# Side-chain replacements in a minibinder against a YceI family protein

The target is a YceI family protein from a Gemmatimonadota bacterium, and the sequence used here may represent a single domain.

Target sequence: MTATTATTATPVRTWKIDPSHSAVEFSARHLMITTVKGQFAEFDGVIGFDPASPDSGAAQVTIATSSITTRSADRDTHLRSPDFLDVEQFPSISFVSTGVEDVSADHTTFTVVGDLSIHGVTRPVRLATTFEGQGADPWGNMRAAFLATATIDRRDFGLVWNATLESGGVLVSNEIKLTLDVQAIGA

Starting minibinder, 86 residues: SLREFYIRIAKSFYEDLKEVAKKMLDYDYETRVKTLEELIEEYDAWIEYFKEKGVEEAVELIKEYKKMAEKLYEVAKKLYEEEKNQ

Structure prediction before any mutation:
Amino acid sequence: MTATTATTATPVRTWKIDPSHSAVEFSARHLMITTVKGQFAEFDGVIGFDPASPDSGAAQVTIATSSITTRSADRDTHLRSPDFLDVEQFPSISFVSTGVEDVSADHTTFTVVGDLSIHGVTRPVRLATTFEGQGADPWGNMRAAFLATATIDRRDFGLVWNATLESGGVLVSNEIKLTLDVQAIGA
Amino acid sequence: SLREFYIRIAKSFYEDLKEVAKKMLDYDYETRVKTLEELIEEYDAWIEYFKEKGVEEAVELIKEYKKMAEKLYEVAKKLYEEEKNQ
């Protein structure tokens, strides 16, 4: 039998996002009949979180715009171009939390409020967030999981490009759904 | 619940197998072998841990991922040994 000092559960307040087991996803409607899904493959961030006091939480995240990917190489090239994200001029998307609101009685759901910066424009966003749990791993580290969602209007960030159809319709919706499936490791 | 949390993260560990399988196409055979050994060791650590916690669904998930990694490992090992014998 082996005893270790790690058997005492001490809440971890600082968490490093684990990009290998997290996903930063978005979706939009295409021609109002299909859903286009994509993700950003490269991101990094830090979360301050204590399950006993979620309202004191914080997050800072940086996303590499060049890491955008969909199931189409041609679309990915266009999304990186000056028509859209313009990754040469704007290499990063950032999120910096400003507060936490609407904490449920069991502390598992809450709204993370913060400033989202895309394409050189910063706007407040509200992330409907669920704390999915935490637990130790085989190496003595703590791991936590969060699921967050939001809806944004890409026009609020100056992302106004759309194909002009001969019929006058729009090719891609302005409403973008964000889904953030996050795992993080305690520092 | 803690059980549900562990099952959730176990499902995400398939991503490690996918990433290794993709990246190793760019590796020499020795590096493929080493990378797959490390992945298998990580899966073994999780299997043992989930067994200790009694989370059998997570155990079965990781065993399936490990089985796939072992198939890749045997191929990489064979290619490496053939390379060394030239």
């Amino acid at each position: 039998m082996t005893a270790t000092t790690a058997t005492t559960a001490t809440p971890v307040r600082t968490w490093k996002i684990d990009p290998s087991h997290s996903a930063v996803e978005f979706s939009a409607r295409h021609l109002m009949i299909t859903t286009v899904k994509g993700q950003f493959a490269e991101f990094d961030g830090v979360i301050g979180f204590d399950p006993a006091s979620p309202d004191s939480g914080a997050a800072q995240v940086t996303i590499a715009t060049s890491s955008i990917t969909t199931r189409s190489a041609d679309r990915d090239t266009h999304l990186r171009s000056p028509d859209f994200l313009d990754v040469e001029q704007f290499p990063s998307i950032s999120f910096v939390s400003t507060g936490v609101e609407d904490v449920s009685a069991d502390h598992t759901t809450f709204t993370v409020v913060g400033d989202l910066s895309i394409h050189g424009v910063t706007r407040p966003v509200r992330l409907a967030t669920t704390f999915e749990g935490q637990g130790a791993d085989p190496w003595g580290n703590m791991r936590a999981a969060f699921l967050a969602t939001a809806t944004i209007d890409r026009r609020d960030f100056g992302l106004v490009w759309n194909a002009t159809l001969e019929s006058g319709g729009v090719l891609v919706s302005n409403e973008i759904k964000l889904t953030l499936d996050v795992q993080a490791i305690g520092a | 619940s803690l059980r549900e949390f562990y099952i959730r993260i176990a499902k995400s560990f398939y991503e490690d197998l996918k990433e290794v399988a993709k990246k190793m196409l760019d590796y020499d055979y020795e590096t493929r072998v080493k990378t797959l050994e490390e992945l298998i060791e990580e899966y073994d650590a999780w299997i043992e841990y989930f067994k200790e916690k009694g989370v059998e669904e997570a155990v079965e998930l990781i065993k399936e991922y490990k089985k796939m990694a072992e198939k890749l490992y045997e191929v990489a090992k064979k290619l490496y040994e053939e390379e060394k014998n030239q």

The site on the target comprises the strand segments Glu132 to Asp137, Arg143 to Phe146 and Asp181 to Gln183, together with the loop residues Ser20, His21, Pro138 and Trp139. In the starting design, the binder's first helix lies across the strands and reaches target His21, while its second helix meets target Ala136 to Trp139.

All structures and binding outcomes here are computed predictions, not measurements. Each candidate is compared with its parent, the best design up to that point.

## A45G

It would seem that A45G, in the binder's second helix, leaves predicted affinity for the target far lower. Binder Ala45 rests against target Trp139, whereas the glycine candidate cannot be placed reliably on the target. Glycine removes the methyl group that meets the indole ring and also makes a helix more flexible, and either effect could account for the loss. The parent is retained.

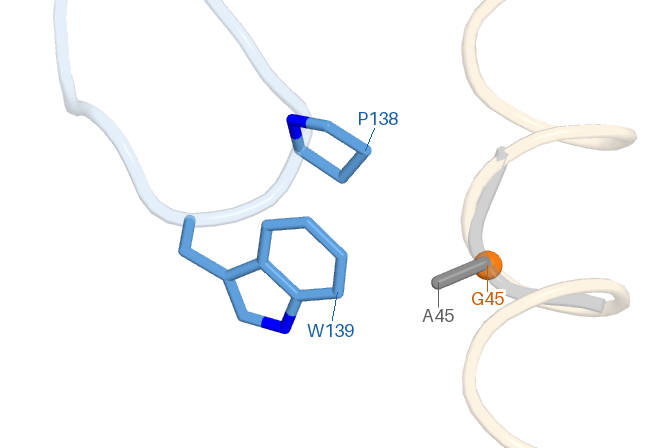
A45G is overlaid on the parent's pose beside target Pro138 and Trp139, with the old side chain in gray, the new residue in orange and the target's residues in blue. Each close-up shows one of several predicted models, with close polar atoms joined by dashes; the text follows the consensus of the predictions, so the two can differ.

## I9T

I9T, in the first helix, seems to diminish predicted affinity greatly. Binder Ile9 lies against target Arg143 and Gln183, and with threonine no dependable binding mode emerges. Threonine keeps the branched shape but is smaller and more polar, so it probably covers the aliphatic parts of these long side chains less well. Ile9 stays.

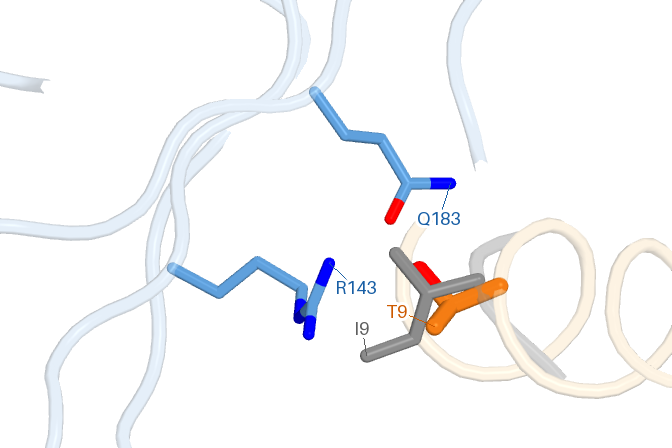
I9T is superposed on the parent's pose near target Arg143 and Gln183.

## F13L

The thing to know about F13L is that it strengthens the modelled interaction with the target. In the first helix, binder Phe13 packs against target His21, which the smaller leucine only grazes. That lighter contact does not itself explain the gain, although a less bulky hydrophobic residue may let the helix settle more comfortably beside the loop. This candidate becomes the parent.

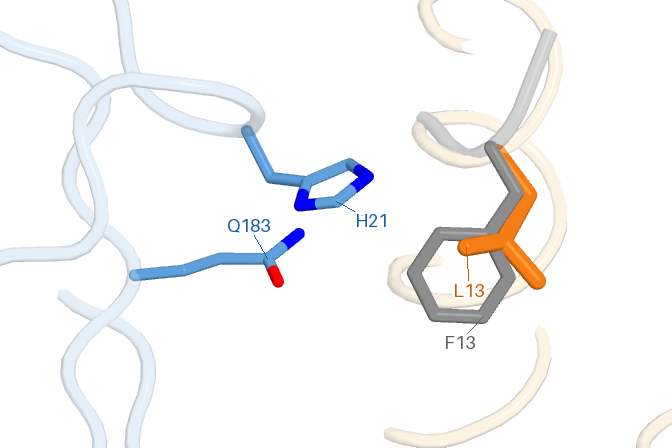
F13L is shown with target His21 and Gln183.

## W46M

W46M would seem to leave computed affinity much lower. From the second helix, binder Trp46 spans target Asp137, Pro138 and Trp139, but the methionine candidate has no well-defined position on the target. Methionine is also hydrophobic, which suggests that this loop needs the broad, rigid face of the indole as well as its nonpolar character. The replacement is dropped.

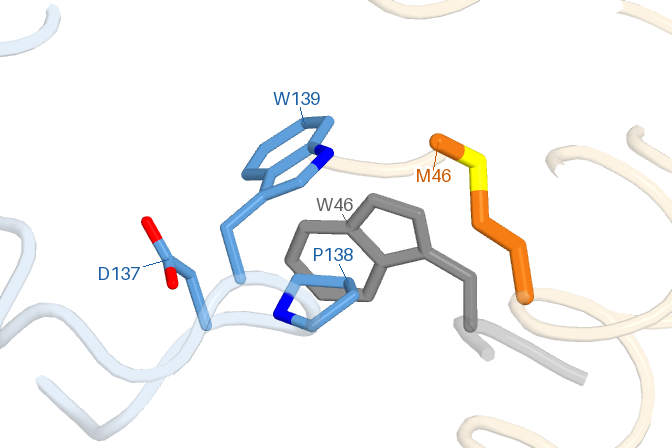
W46M is shown beside target Asp137, Pro138 and Trp139.

## I9H

I9H seems to reduce predicted affinity sharply. In the current parent, binder Ile9 contacts target Gln183, and with histidine the arrangement of the complex becomes uncertain. Histidine and threonine differ in size and shape, yet both are more polar than isoleucine, so a preference for an aliphatic side chain would fit both results. The parent is unchanged.

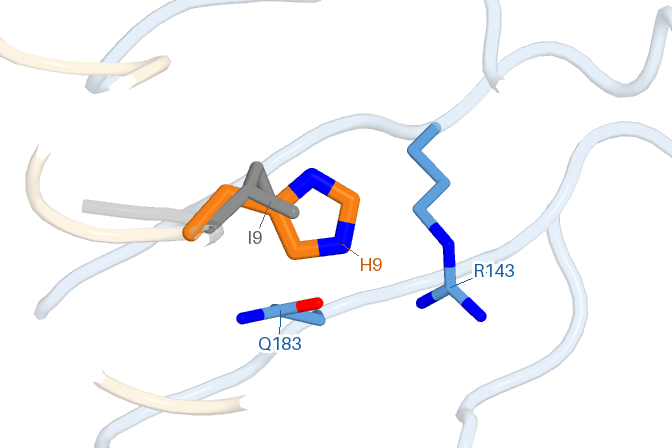
I9H is overlaid on the parent's pose with target Arg143 and Gln183.

## F5Q

The main point about F5Q is that it greatly weakens the predicted interaction. Binder Phe5, early in the first helix, covers target Gly133, Gln134 and Gly135 as well as Arg143, Ala144 and Ala145. The glutamine candidate yields no trustworthy complex. The target's glycines and alanines probably leave a shallow surface that suits a flat ring better than a flexible, polar amide. Phe5 is kept.

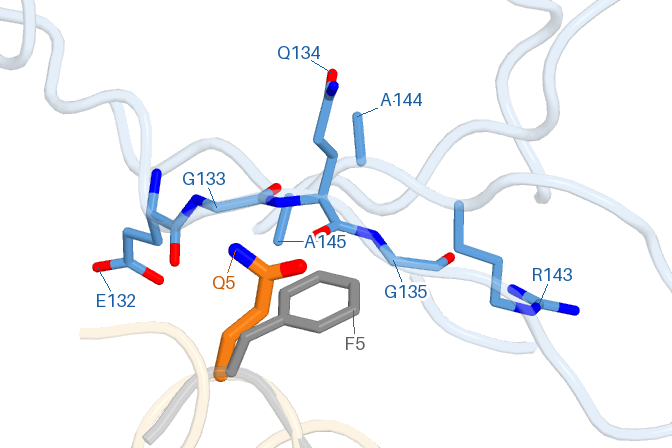
F5Q is superposed on the parent's pose over target Glu132 to Gly135 and Arg143 to Ala145.

## L13N

It would seem that L13N leaves modelled affinity far below the parent's. Binder Leu13 makes only marginal contact with target His21, yet with asparagine the binder can no longer be positioned with confidence. So light a contact hardly explains the loss. Asparagine is similar in size, making its polarity or its poor helix propensity the likelier cause. Leu13 remains.

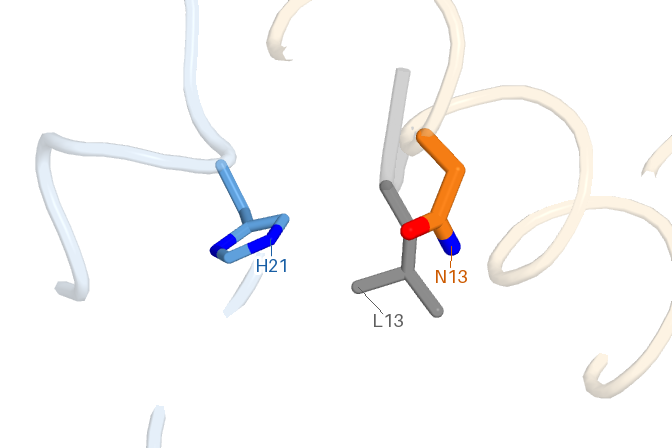
L13N is shown next to target His21.

## Y49F

Y49F, in the second helix, seems to enhance predicted affinity. Binder Tyr49 hydrogen bonds to the backbone of target Ala136 and lies against Ala136, Asp137 and Pro138. Phenylalanine gives up the bond but preserves the packing, and binder Trp46 gains a contact with target Arg143. The hydroxyl may not repay the cost of removing it from water, or its absence may let the neighbouring rings fit better. This candidate, carrying F13L+Y49F, becomes the parent.

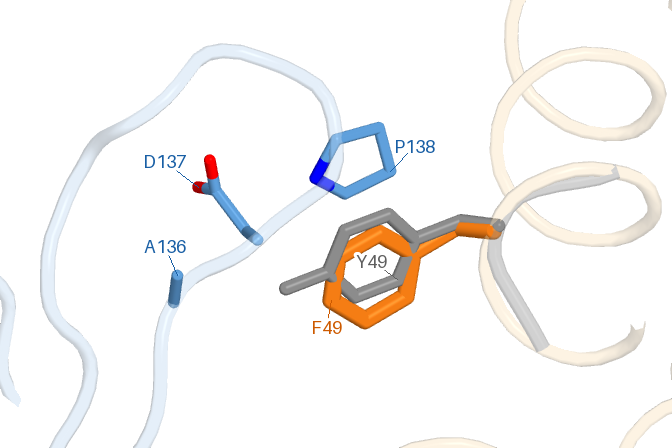
Y49F is shown against target Ala136, Asp137 and Pro138.

## W46F

What matters about W46F is that it severely weakens the computed interaction. Binder Trp46 now touches target Asp137, Pro138, Trp139 and Arg143, of which phenylalanine reaches only Pro138 and Trp139. Binder Leu13 also loses contact with target His21. Together with the methionine result, this suggests that the full extent of the indole is needed and that aromatic character alone is insufficient. Trp46 is retained.

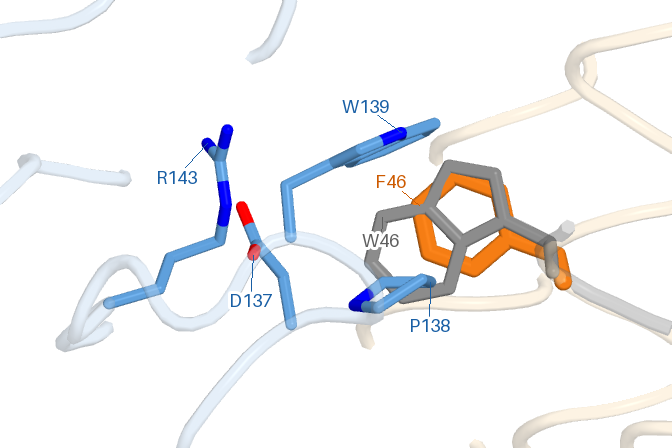
W46F is shown with target Asp137, Pro138, Trp139 and Arg143.

## F5V

F5V would appear to leave predicted affinity far lower. The ring of binder Phe5 bridges the target segments around Gly133 and Ala145, whereas the valine candidate finds no convincing placement. Valine is nonpolar but short, and presumably cannot cover that surface. As with glutamine, the absence of a broad, flat side chain is a plausible cause. The parent stands.

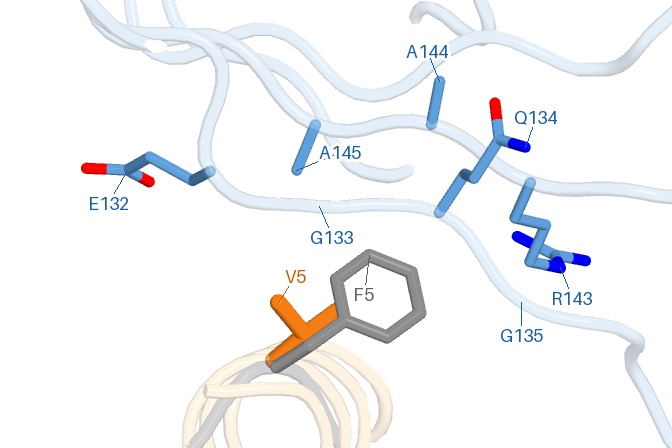
F5V is overlaid on the parent's pose above target Glu132 to Gly135 and Arg143 to Ala145.

## R8H

R8H, in the first helix, seems to leave predicted affinity largely intact. Binder Arg8 forms salt bridges with target Glu132 and Asp181, lies against Glu132 and Ala145, and hydrogen bonds to the backbone of Phe146. Histidine offers only a hydrogen bond to target Asp181, and binder Trp46 loses its contact with target Arg143.

The lost contacts would suggest a larger effect. Surface salt bridges often contribute little net energy, because their charges are already well solvated before binding, and that may apply here. With no clear gain, Arg8 stays.

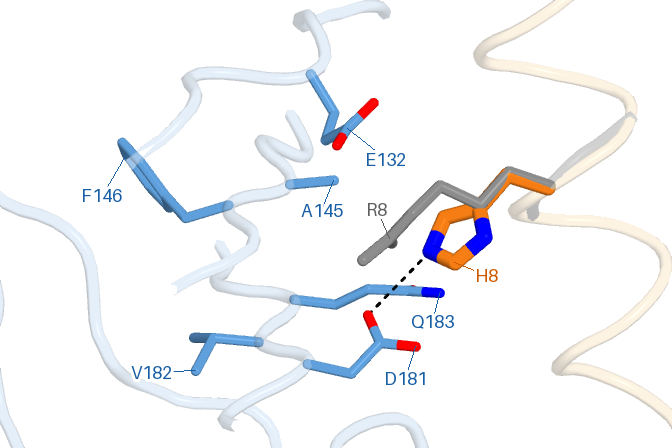
R8H is shown among target Glu132, Ala145, Phe146 and Asp181 to Gln183.

## S12L

The thing to know about S12L is that it greatly weakens the modelled interaction. In the first helix, binder Ser12 sits against target His21 and hydrogen bonds to target Gln183. With leucine, no reliable bound arrangement is found. Its side chain cannot form that bond and may be too large for the space, and this candidate does not separate the two effects. Ser12 is kept.

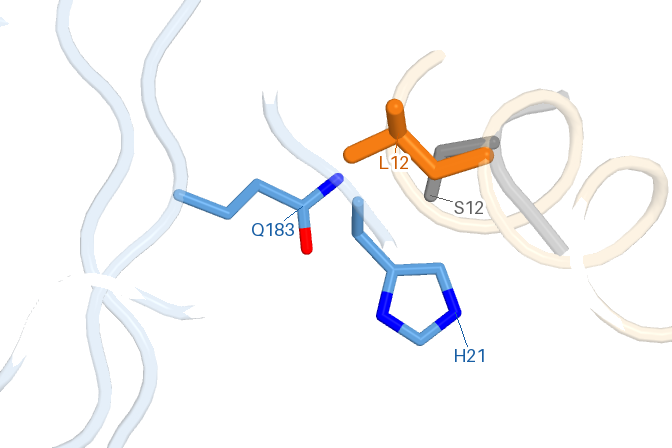
S12L is superposed on the parent's pose near target His21 and Gln183.

## L13F

It would seem that L13F, which restores the starting residue, leaves predicted affinity lower. Both side chains contact target His21 in this background, and the differences lie elsewhere. Binder Ile9 regains target Arg143, while binder Glu42 loses target Trp139 and binder Trp46 loses target Arg143. The larger ring may therefore shift how both helices sit. Leucine, favoured with either tyrosine or phenylalanine at binder position 49, is retained.

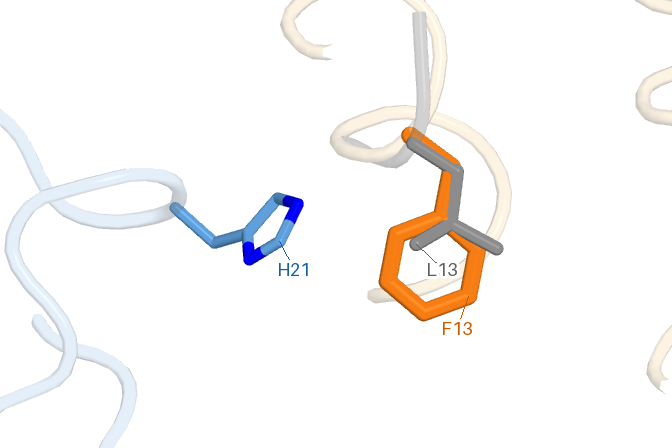
L13F is shown beside target His21.

## D16Q

D16Q, in the first helix, seems to leave computed affinity about where it was. Like binder Asp16, glutamine both touches and hydrogen bonds to target His21, so a negative charge appears unnecessary. New hydrogen bonds join binder Glu19 to target Gln39 and binder Glu42 to target His21. Meanwhile, binder Tyr6 loses its packing against target Gly135, and binder Ser12 and Leu13 lose theirs against target His21. These changes may roughly cancel, and the replacement is not carried forward.

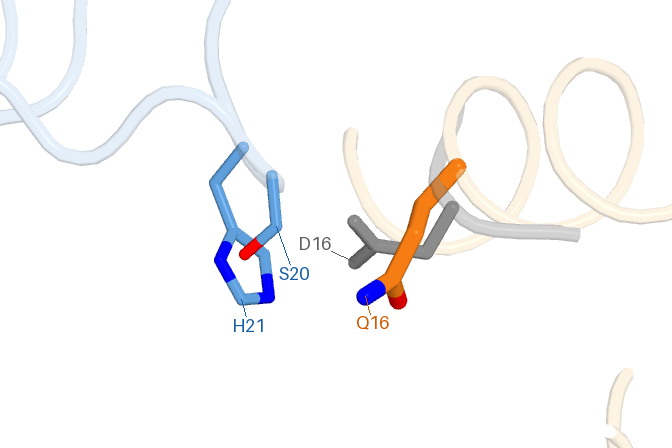
D16Q is shown with target Ser20 and His21, with the parent overlaid on the candidate's pose.

## A45S

The point to note about A45S is that it leaves the predicted interaction essentially alone. Serine rests against target Trp139, as binder Ala45 does. Set beside the glycine result, this suggests that the position needs at least a small side chain, for packing or for helix stability, and tolerates an added hydroxyl. The parent keeps Ala45.

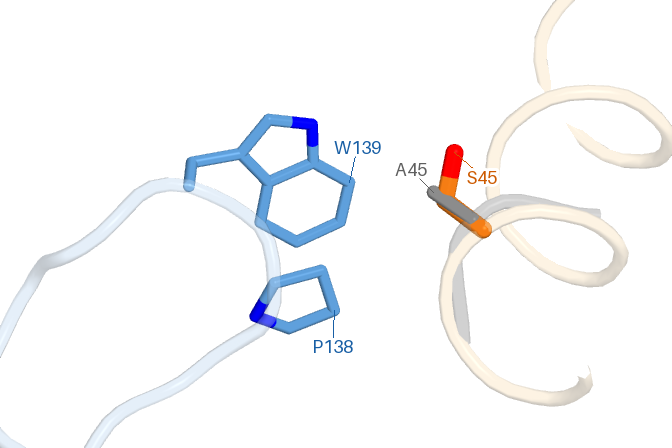
A45S is shown near target Pro138 and Trp139.

## The final design and the preferences of the site

The best design carries F13L+Y49F. It is predicted to bind far better than the starting design, and its interface is modelled with confidence.

Final sequence: SLREFYIRIAKSLYEDLKEVAKKMLDYDYETRVKTLEELIEEYDAWIEFFKEKGVEEAVELIKEYKKMAEKLYEVAKKLYEEEKNQ

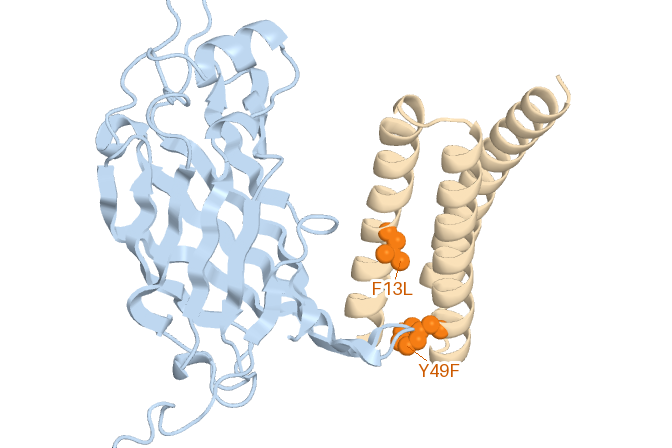
The whole final complex is shown with the target in pale blue, the binder in pale orange and the side chains of binder Leu13 and Phe49 as orange spheres.

The predictions favour a binder that covers the target's strands and adjoining loop with broad aromatic side chains. Binder Phe5 lies over the glycine- and alanine-rich strand surface, and binder Trp46 spans target Asp137 to Trp139. Beside them, binder position 49 does better with phenylalanine than with tyrosine, despite the loss of a hydrogen bond.

Around target His21 and Gln183, the models favour aliphatic residues at binder positions 9 and 13, namely isoleucine and leucine, with a small, hydrogen-bonding serine at 12. Binder position 45 accepts alanine or serine against target Trp139. Charge appears less important at binder positions 8 and 16, where histidine and glutamine, respectively, are tolerated.

In the binder, the predictions argue against smaller side chains at 5 and 46, polar ones at 9 and 13, added bulk at 12 and 13, and glycine at 45.